Researcher: A glutamine on one strand of the target stands out, since the starting nanobody hydrogen-bonds to both its backbone and its side chain. The target is a RelE/ParE family toxin of a type II toxin-antitoxin system, from the Parcubacteria group.

Target sequence: MNIIRTDDFESSFLKLPLEIQRLYSTQAKRFRENWRDPRLHIKKVRGLAHVFSFRITRRYRVLFYFQNAETAIFFDVDHRKDVYE

Starting nanobody: QVQLQESGGGLVQAGGSLRLSCAASGTTVRLNIMGWYRQAPGKEREFVATIFLLGSTKYADSVKGRFTISRDNAKNTVYLQMNSLKPEDTAVYYCAVVALGSRARQYWGQGTQVTVSS

Modelled complex:
């Protein structure tokens, strides 16, 4: 699976704690090798058509969509704010 | 403020064609996931077509080969060319955008009626 990261993703990524940035690298490697790896906890995002997430930690996730069968676009990484309303 | 305005709906005989337009403001069609959905009376809204940022497209099986989604980035507009229309294509057609970025959100237009008569 090829990964393309948007400018918005890069901006959000640089704001993450350095520990989360390091854990992202582990998860991104897993995604690249097999996006169906159960350790990713891939989920469809409700209310956003075609959008999926994978877990970095219980509290941080990457938002992405499949451009095609061979390429995924990572467009955001966020803290799961809905848990802390 | 994101706004989507559909146009081009109307009454057409089976076998005919229509082109729907979706003019976007407050968002950029080139940078976001743009799509068409439809809702027939008494049914749930269903997926029709999507165009992704790098130009790849997806279609519902029921419309493949008959419908084509496209965009004009200069006009900030998305189109749905509908050919070989059937009575079962009768629905309100909605434009949608998944606005990408921090706090991604989906927005809907008000819809345009398409009626295909026998």
């Amino acid at each position: 699976m090829n990964i393309i990261r948007t400018d918005d993703f890069e901006s959000s990524f640089l704001k993450l704690p350095l520990e989360i940035q390091r854990l992202y690298s582990t998860q991104a490697k897993r995604f690249r090798e097999n996006w169906r790896d159960p350790r990713l906890h891939i989920k469809k995002v409700r209310g956003l058509a075609h959008v999926f997430s994978f877990r970095i930690t219980r509290r941080y996730r990457v938002l992405f969509y499949f451009q095609n069968a061979e390429t995924a676009i990572f467009f955001d990484v966020d803290h799961r704010k809905d848990v802390y309303e | 403020q994101v706004q989507l305005q559909e146009s081009g709906g109307g009454l057409v005989q089976a076998g005919g064609s229509l082109r729907l337009s979706c003019a976007a403001s407050g968002t950029t069609v080139r940078l976001n996931i743009m799509g068409w959905y439809r809702q027939a009376p008494g049914k749930e809204r269903e997926f029709v077509a999507t165009i992704f940022l790098l130009g790849s497209t997806k279609y519902a099986d029921s419309v493949k080969g008959r419908f084509t989604i496209s965009r004009d980035n200069a006009k900030n507009t998305v189109y749905l060319q509908m050919n070989s229309l059937k009575p079962e294509d009768t629905a309100v057609y909605y434009c949608a955008v998944v606005a990408l970025g921090s706090r991604a959100r989906q927005y809907w237009g008000q819809g345009t009626q398409v009626t295909v008569s026998s």

Modeller: That is target Gln67, met by the binder's CDR2. The framework lies against target His50, and CDR3 covers target Leu48, Ala49 and Phe75. Numbering is sequential along each chain. All structures and binding outcomes here are computed, not measured.

Researcher: Binder Gly101, in CDR3, only grazes target Asp8, Phe75 and Asp76. Is G101S good or bad for binding?

Modeller: Bad, by prediction. The mutant has no reliable pose, so it is only a guess that the loop needs glycine's small size or flexibility. The starting design remains the current lead.

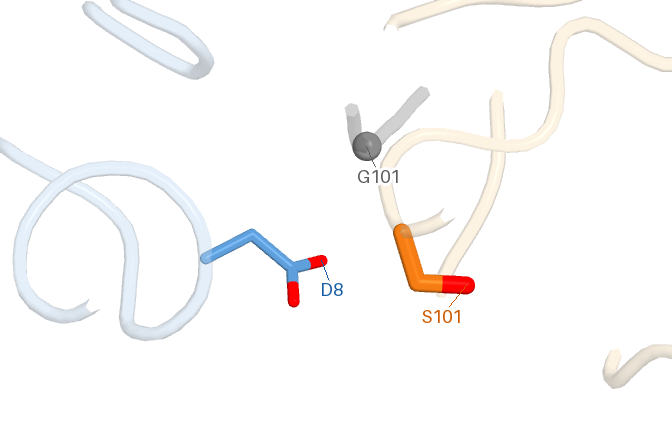
G101S beside target Asp8, with the old side chain gray, the new one orange and target residues blue. The close-ups each come from a single predicted structure, whose polar contacts are dashed; some don't hold up in repeat predictions, and the text doesn't count them.

Researcher: Binder Ser102 has marginal contact with target Ser12 and Asp76. What verdict would you give S102R?

Modeller: Favourable; predicted binding goes up. Arg102 hydrogen-bonds to target Ser12, and binder Leu100 gains packing against target Tyr65. The longer reach may outweigh the nearby positive charge of target Lys15. This becomes the current lead.

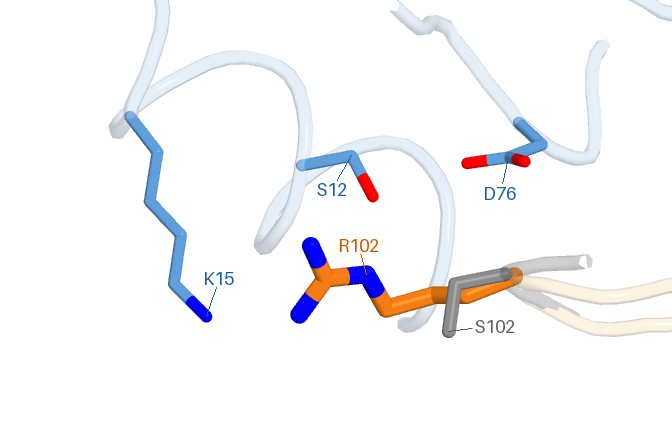
S102R with target Ser12, Lys15 and Asp76.

Researcher: Binder Leu100 now rests on target Tyr65 and Phe75. Does L100V favour binding or disfavour it?

Modeller: It strongly favours it in the model, and is carried forward. Val100 keeps only the Phe75 contact. Binder Ile33 gains target His50, binder Phe52 gains target Gln67, and binder Leu53 trades packing on Tyr65 for a backbone hydrogen bond to Gln67. A shorter hydrophobic side chain may let the other loops settle better.

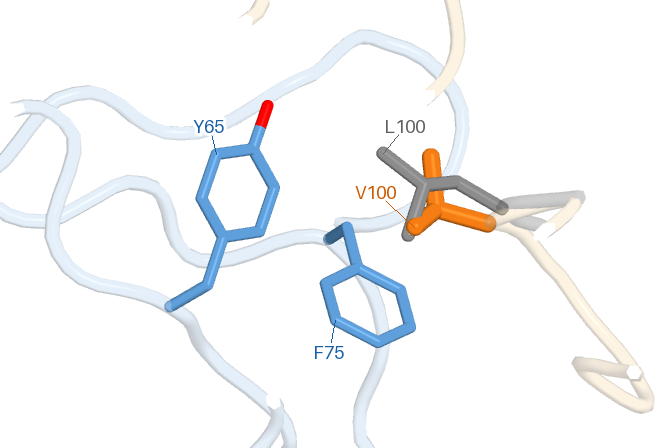
L100V with target Tyr65 and Phe75.

Researcher: Binder Ser56 packs against target Gln67 and bonds to its backbone and side chain, while binder Val100 touches target Phe75. Tighter or looser after S56L/V100S?

Modeller: Much looser, as computed, so the current lead stands. The pose shifts: Leu56 lies against target Tyr65 and Gln67 without hydrogen bonds, and Ser100 leaves Phe75 to bond with target Asp8. Binder Ile33 and Thr50 lose target His50, and new packing elsewhere apparently fails to compensate. Either edit could be responsible.

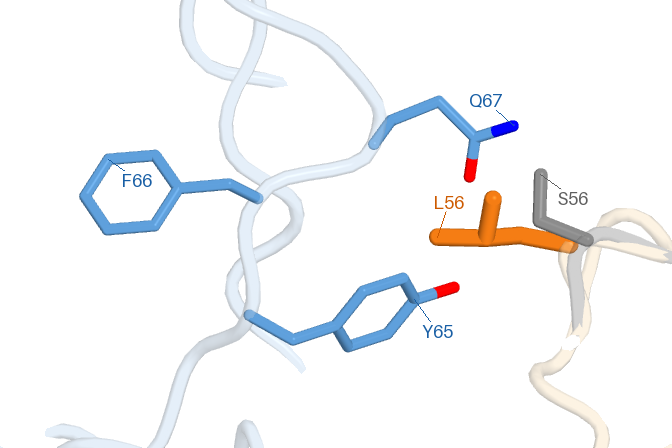
S56L with target Tyr65, Phe66 and Gln67, the old binder laid onto the new pose.

Researcher: In the current lead, binder Gly101 still skims target Asp8, Phe75 and Asp76. Does a G101S mutant of this design hold on more tightly?

Modeller: Seemingly not; its predicted grip loosens, and glycine stays. Ser101 makes the same faint contacts, and binder Arg102 gains packing on target Asp76. Those contacts do not explain the loss.

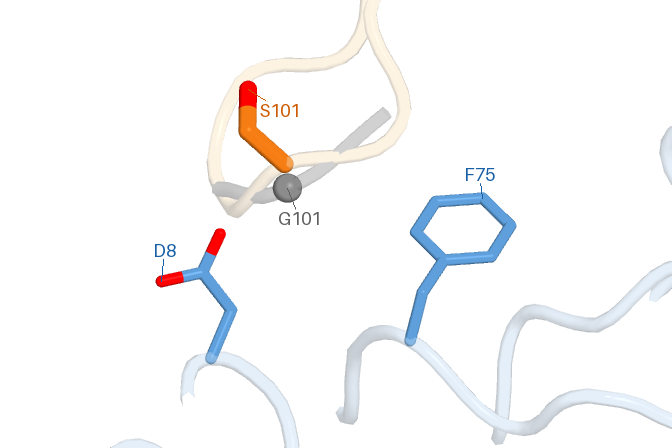
G101S with target Asp8 and Phe75.

Researcher: Is G101M, putting a long nonpolar side chain at that lightly touching position, good or bad?

Modeller: Very bad, by prediction, with no dependable pose, so it is dropped. As both serine and methionine lose ground, the loop may need a backbone shape that glycine adopts most easily.

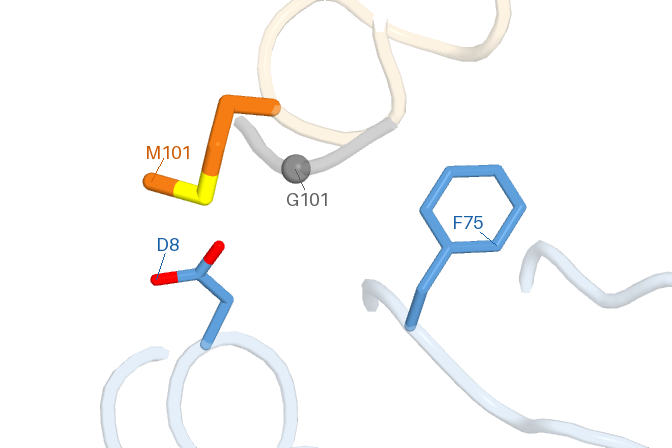
G101M laid onto the earlier design's pose, with target Asp8 and Phe75.

Researcher: In CDR2, binder Leu54 leans on target Gln67 and bonds to it through its own backbone. What is your verdict on L54V?

Modeller: Unfavourable; modelled binding falls sharply, and leucine stays. Val54 still touches Gln67 but loses the bond. Binder Phe52 and Leu53 lose their Gln67 contacts too, and Leu53 comes off target Ile73. Valine branches close to the backbone, which may distort the loop.

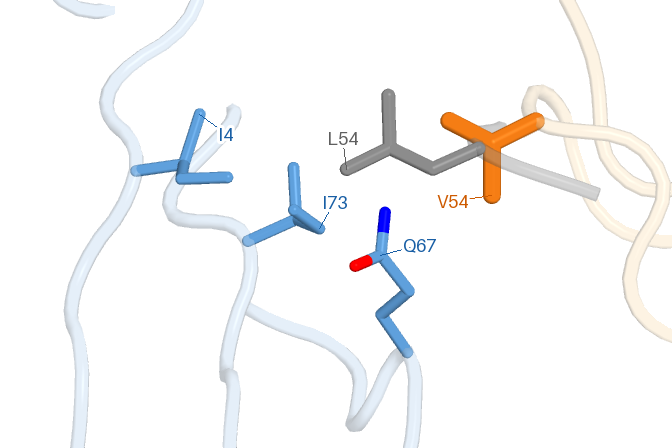
L54V with target Ile4, Gln67 and Ile73.

Researcher: L54I keeps leucine's size at that same Gln67 contact. Does it favour binding or disfavour it?

Modeller: It heavily disfavours it in the prediction, and is not kept. No trustworthy pose emerges. Isoleucine branches like valine, suggesting that shape matters here beyond hydrophobic bulk.

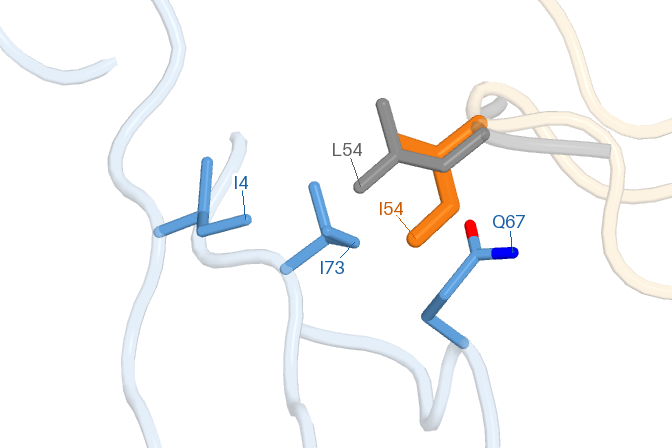
L54I laid onto the earlier design's pose, with target Ile4, Gln67 and Ile73.

Researcher: Binder Leu53 touches target Ile73 and makes a backbone bond to target Gln67, which binder Ser56 also bonds to and packs against. Tighter or looser after L53A/S56D?

Modeller: Tighter, as modelled, making this the current lead. Ala53 gives up Ile73 but keeps its backbone bond. Asp56 loses the bond to Gln67's backbone, yet packs and hydrogen-bonds with both target Gln67 and Asn68. A carboxylate suits those amide donors, which could explain the gain, though neither edit is tested alone.

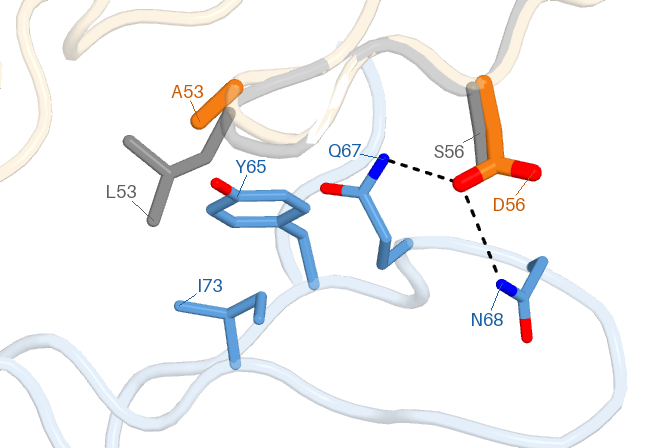
L53A/S56D with target Tyr65, Gln67, Asn68 and Ile73.

Researcher: Binder Ala53 now offers only its backbone bond to target Gln67. Does the A53M mutant hold on more tightly?

Modeller: Seemingly not; its computed grip stays similar, and alanine remains. Met53 keeps the bond and regains target Ile73, so that packing appears to add little.

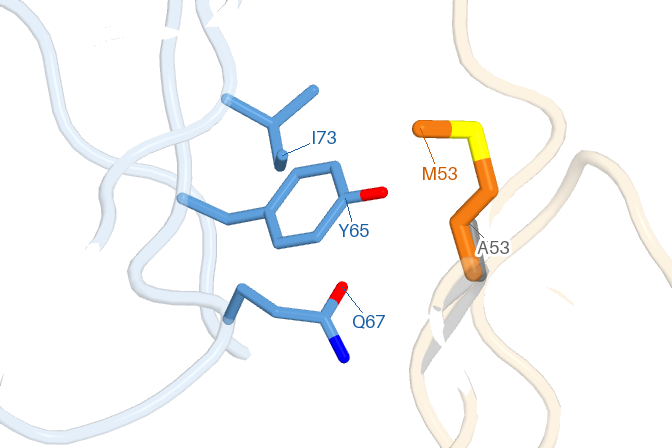
A53M with target Tyr65, Gln67 and Ile73.

Researcher: Binder Asp56 bonds to and nestles against target Gln67 and Asn68. Good or bad for binding: D56E?

Modeller: Bad, the prediction says, so aspartate stays. Glu56 touches both residues but bonds to neither. With the charge unchanged, the extra methylene probably moves the carboxylate out of position.

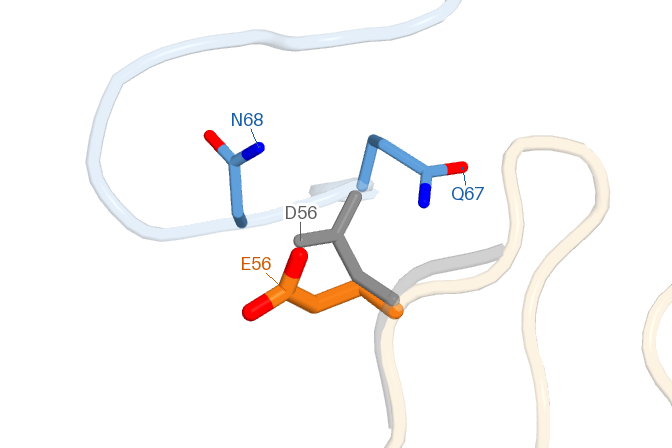
D56E with target Gln67 and Asn68.

Researcher: Binder Phe52 spans target His50, Tyr65 and Gln67, and binder Leu54 has its packing and backbone bond to Gln67. What verdict would you give F52V/L54I?

Modeller: Unfavourable; expected binding drops steeply, and the current lead stands. The pose is too uncertain to read. L54I is already very damaging alone in an earlier design, so the share due to F52V is unknown.

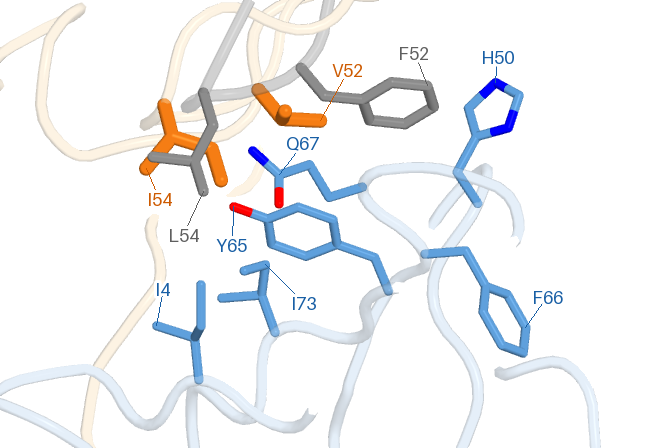
F52V/L54I with target residues including His50, Tyr65 and Gln67.

Researcher: Binder Thr50 touches target His50 and hydrogen-bonds to it. Does T50V favour binding or disfavour it?

Modeller: Neither, it seems from the model, and threonine is retained. The similarly shaped Val50 keeps the packing without the bond, suggesting that the hydroxyl gives little net benefit.

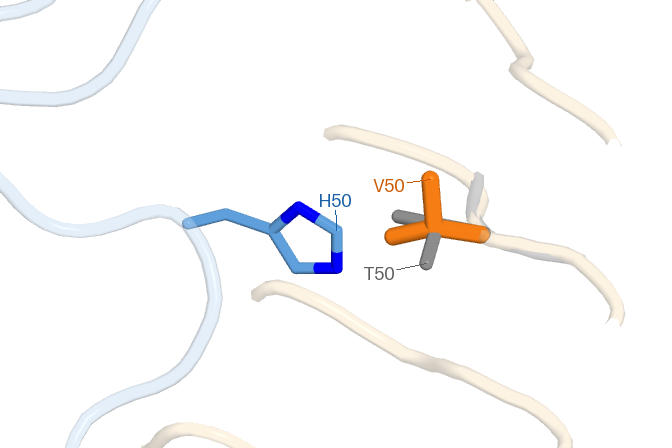
T50V with target His50.

Researcher: F52W/A53Q changes the binder's ring on target His50, Tyr65 and Gln67, and the neighbour whose backbone bonds to Gln67. Tighter or looser?

Modeller: Far looser, by prediction, so neither edit is kept. There is no credible pose. Tryptophan may be too bulky, given that position 53 accepts alanine and methionine, but glutamine could also contribute.

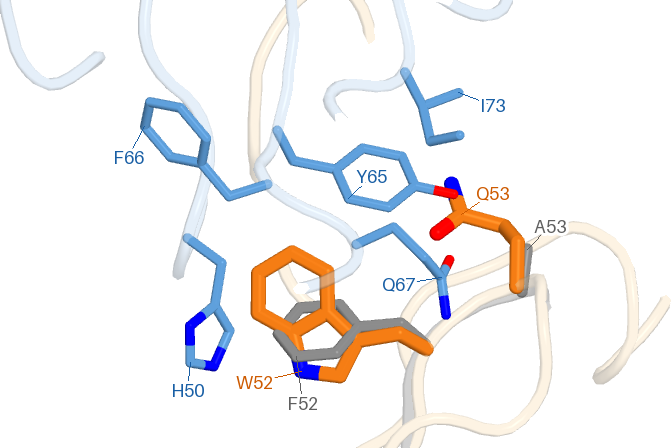
F52W/A53Q laid onto the earlier design's pose, with target residues including His50, Tyr65 and Gln67.

Researcher: F52I/L54F replaces that same ring and the binder leucine lying against target Gln67. Does this mutant hold on more tightly?

Modeller: Seemingly not; its modelled grip loosens greatly, and it is set aside. Without a reliable pose, I cannot trace the loss to particular contacts or to either edit.

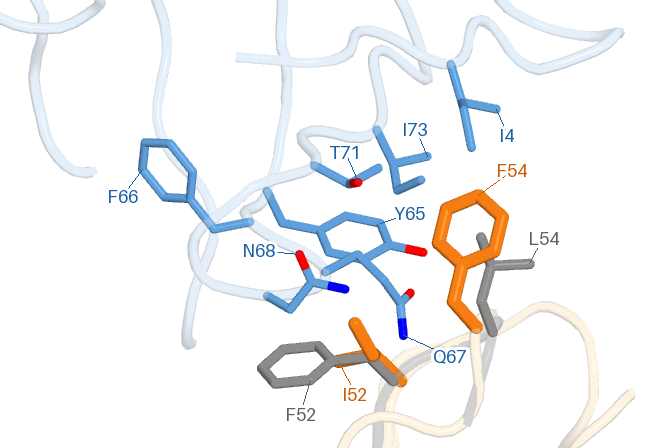
F52I/L54F laid onto the earlier design's pose, with target residues including Tyr65, Gln67 and Ile73.

Researcher: L54N puts a polar side chain where binder Leu54 packs and backbone-bonds with target Gln67. Good or bad?

Modeller: Very bad, as computed, and leucine stays. Asn54 still touches Gln67, but binder residues 53, 54 and 56 all lose their hydrogen bonds to it, and binder Phe52 loses its packing there. Asparagine branches where leucine does, so the loop probably needs both leucine's shape and its nonpolar character.

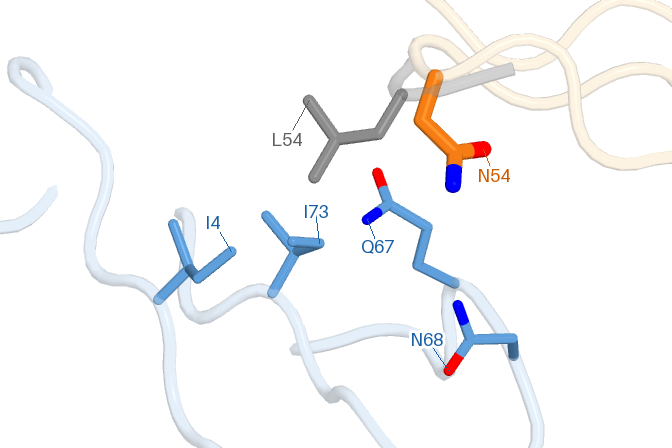
L54N with target Ile4, Gln67, Asn68 and Ile73.

Researcher: Which design comes out best overall?

Modeller: The one carrying L53A/S56D/L100V/S102R, predicted to bind far better than the start, with a confidently modelled interface.

Final nanobody: QVQLQESGGGLVQAGGSLRLSCAASGTTVRLNIMGWYRQAPGKEREFVATIFALGDTKYADSVKGRFTISRDNAKNTVYLQMNSLKPEDTAVYYCAVVAVGRRARQYWGQGTQVTVSS

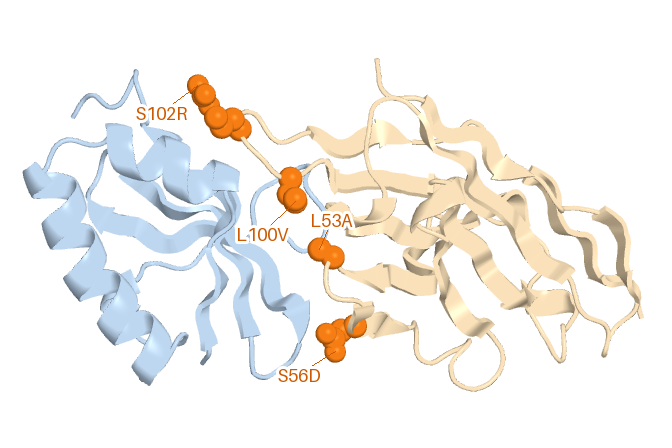
The whole final complex, with the target pale blue, the binder pale orange and side chains that differ from the start as orange spheres.

Researcher: So what does this target want from a binder?

Modeller: The predictions favour a CDR2 fitted around target Gln67 and Asn68, with backbone bonds from binder positions 53 and 54, leucine at 54, and aspartate rather than glutamate at 56. Binder Phe52 seems worth keeping against target His50, Tyr65 and Gln67, although it is never changed alone. There is more freedom at binder position 53, which takes alanine or methionine, and at 50, which takes threonine or valine.

In CDR3, they favour a compact hydrophobic Val100, which ends up against target Tyr65 and Phe75, followed by Gly101 and Arg102. The arginine's bond to target Ser12 is absent from the final model, so the source of its benefit is uncertain. They argue against adding a side chain at binder position 101, putting a beta-branched residue or asparagine at 54, and disturbing the hydrogen bonds around target Gln67.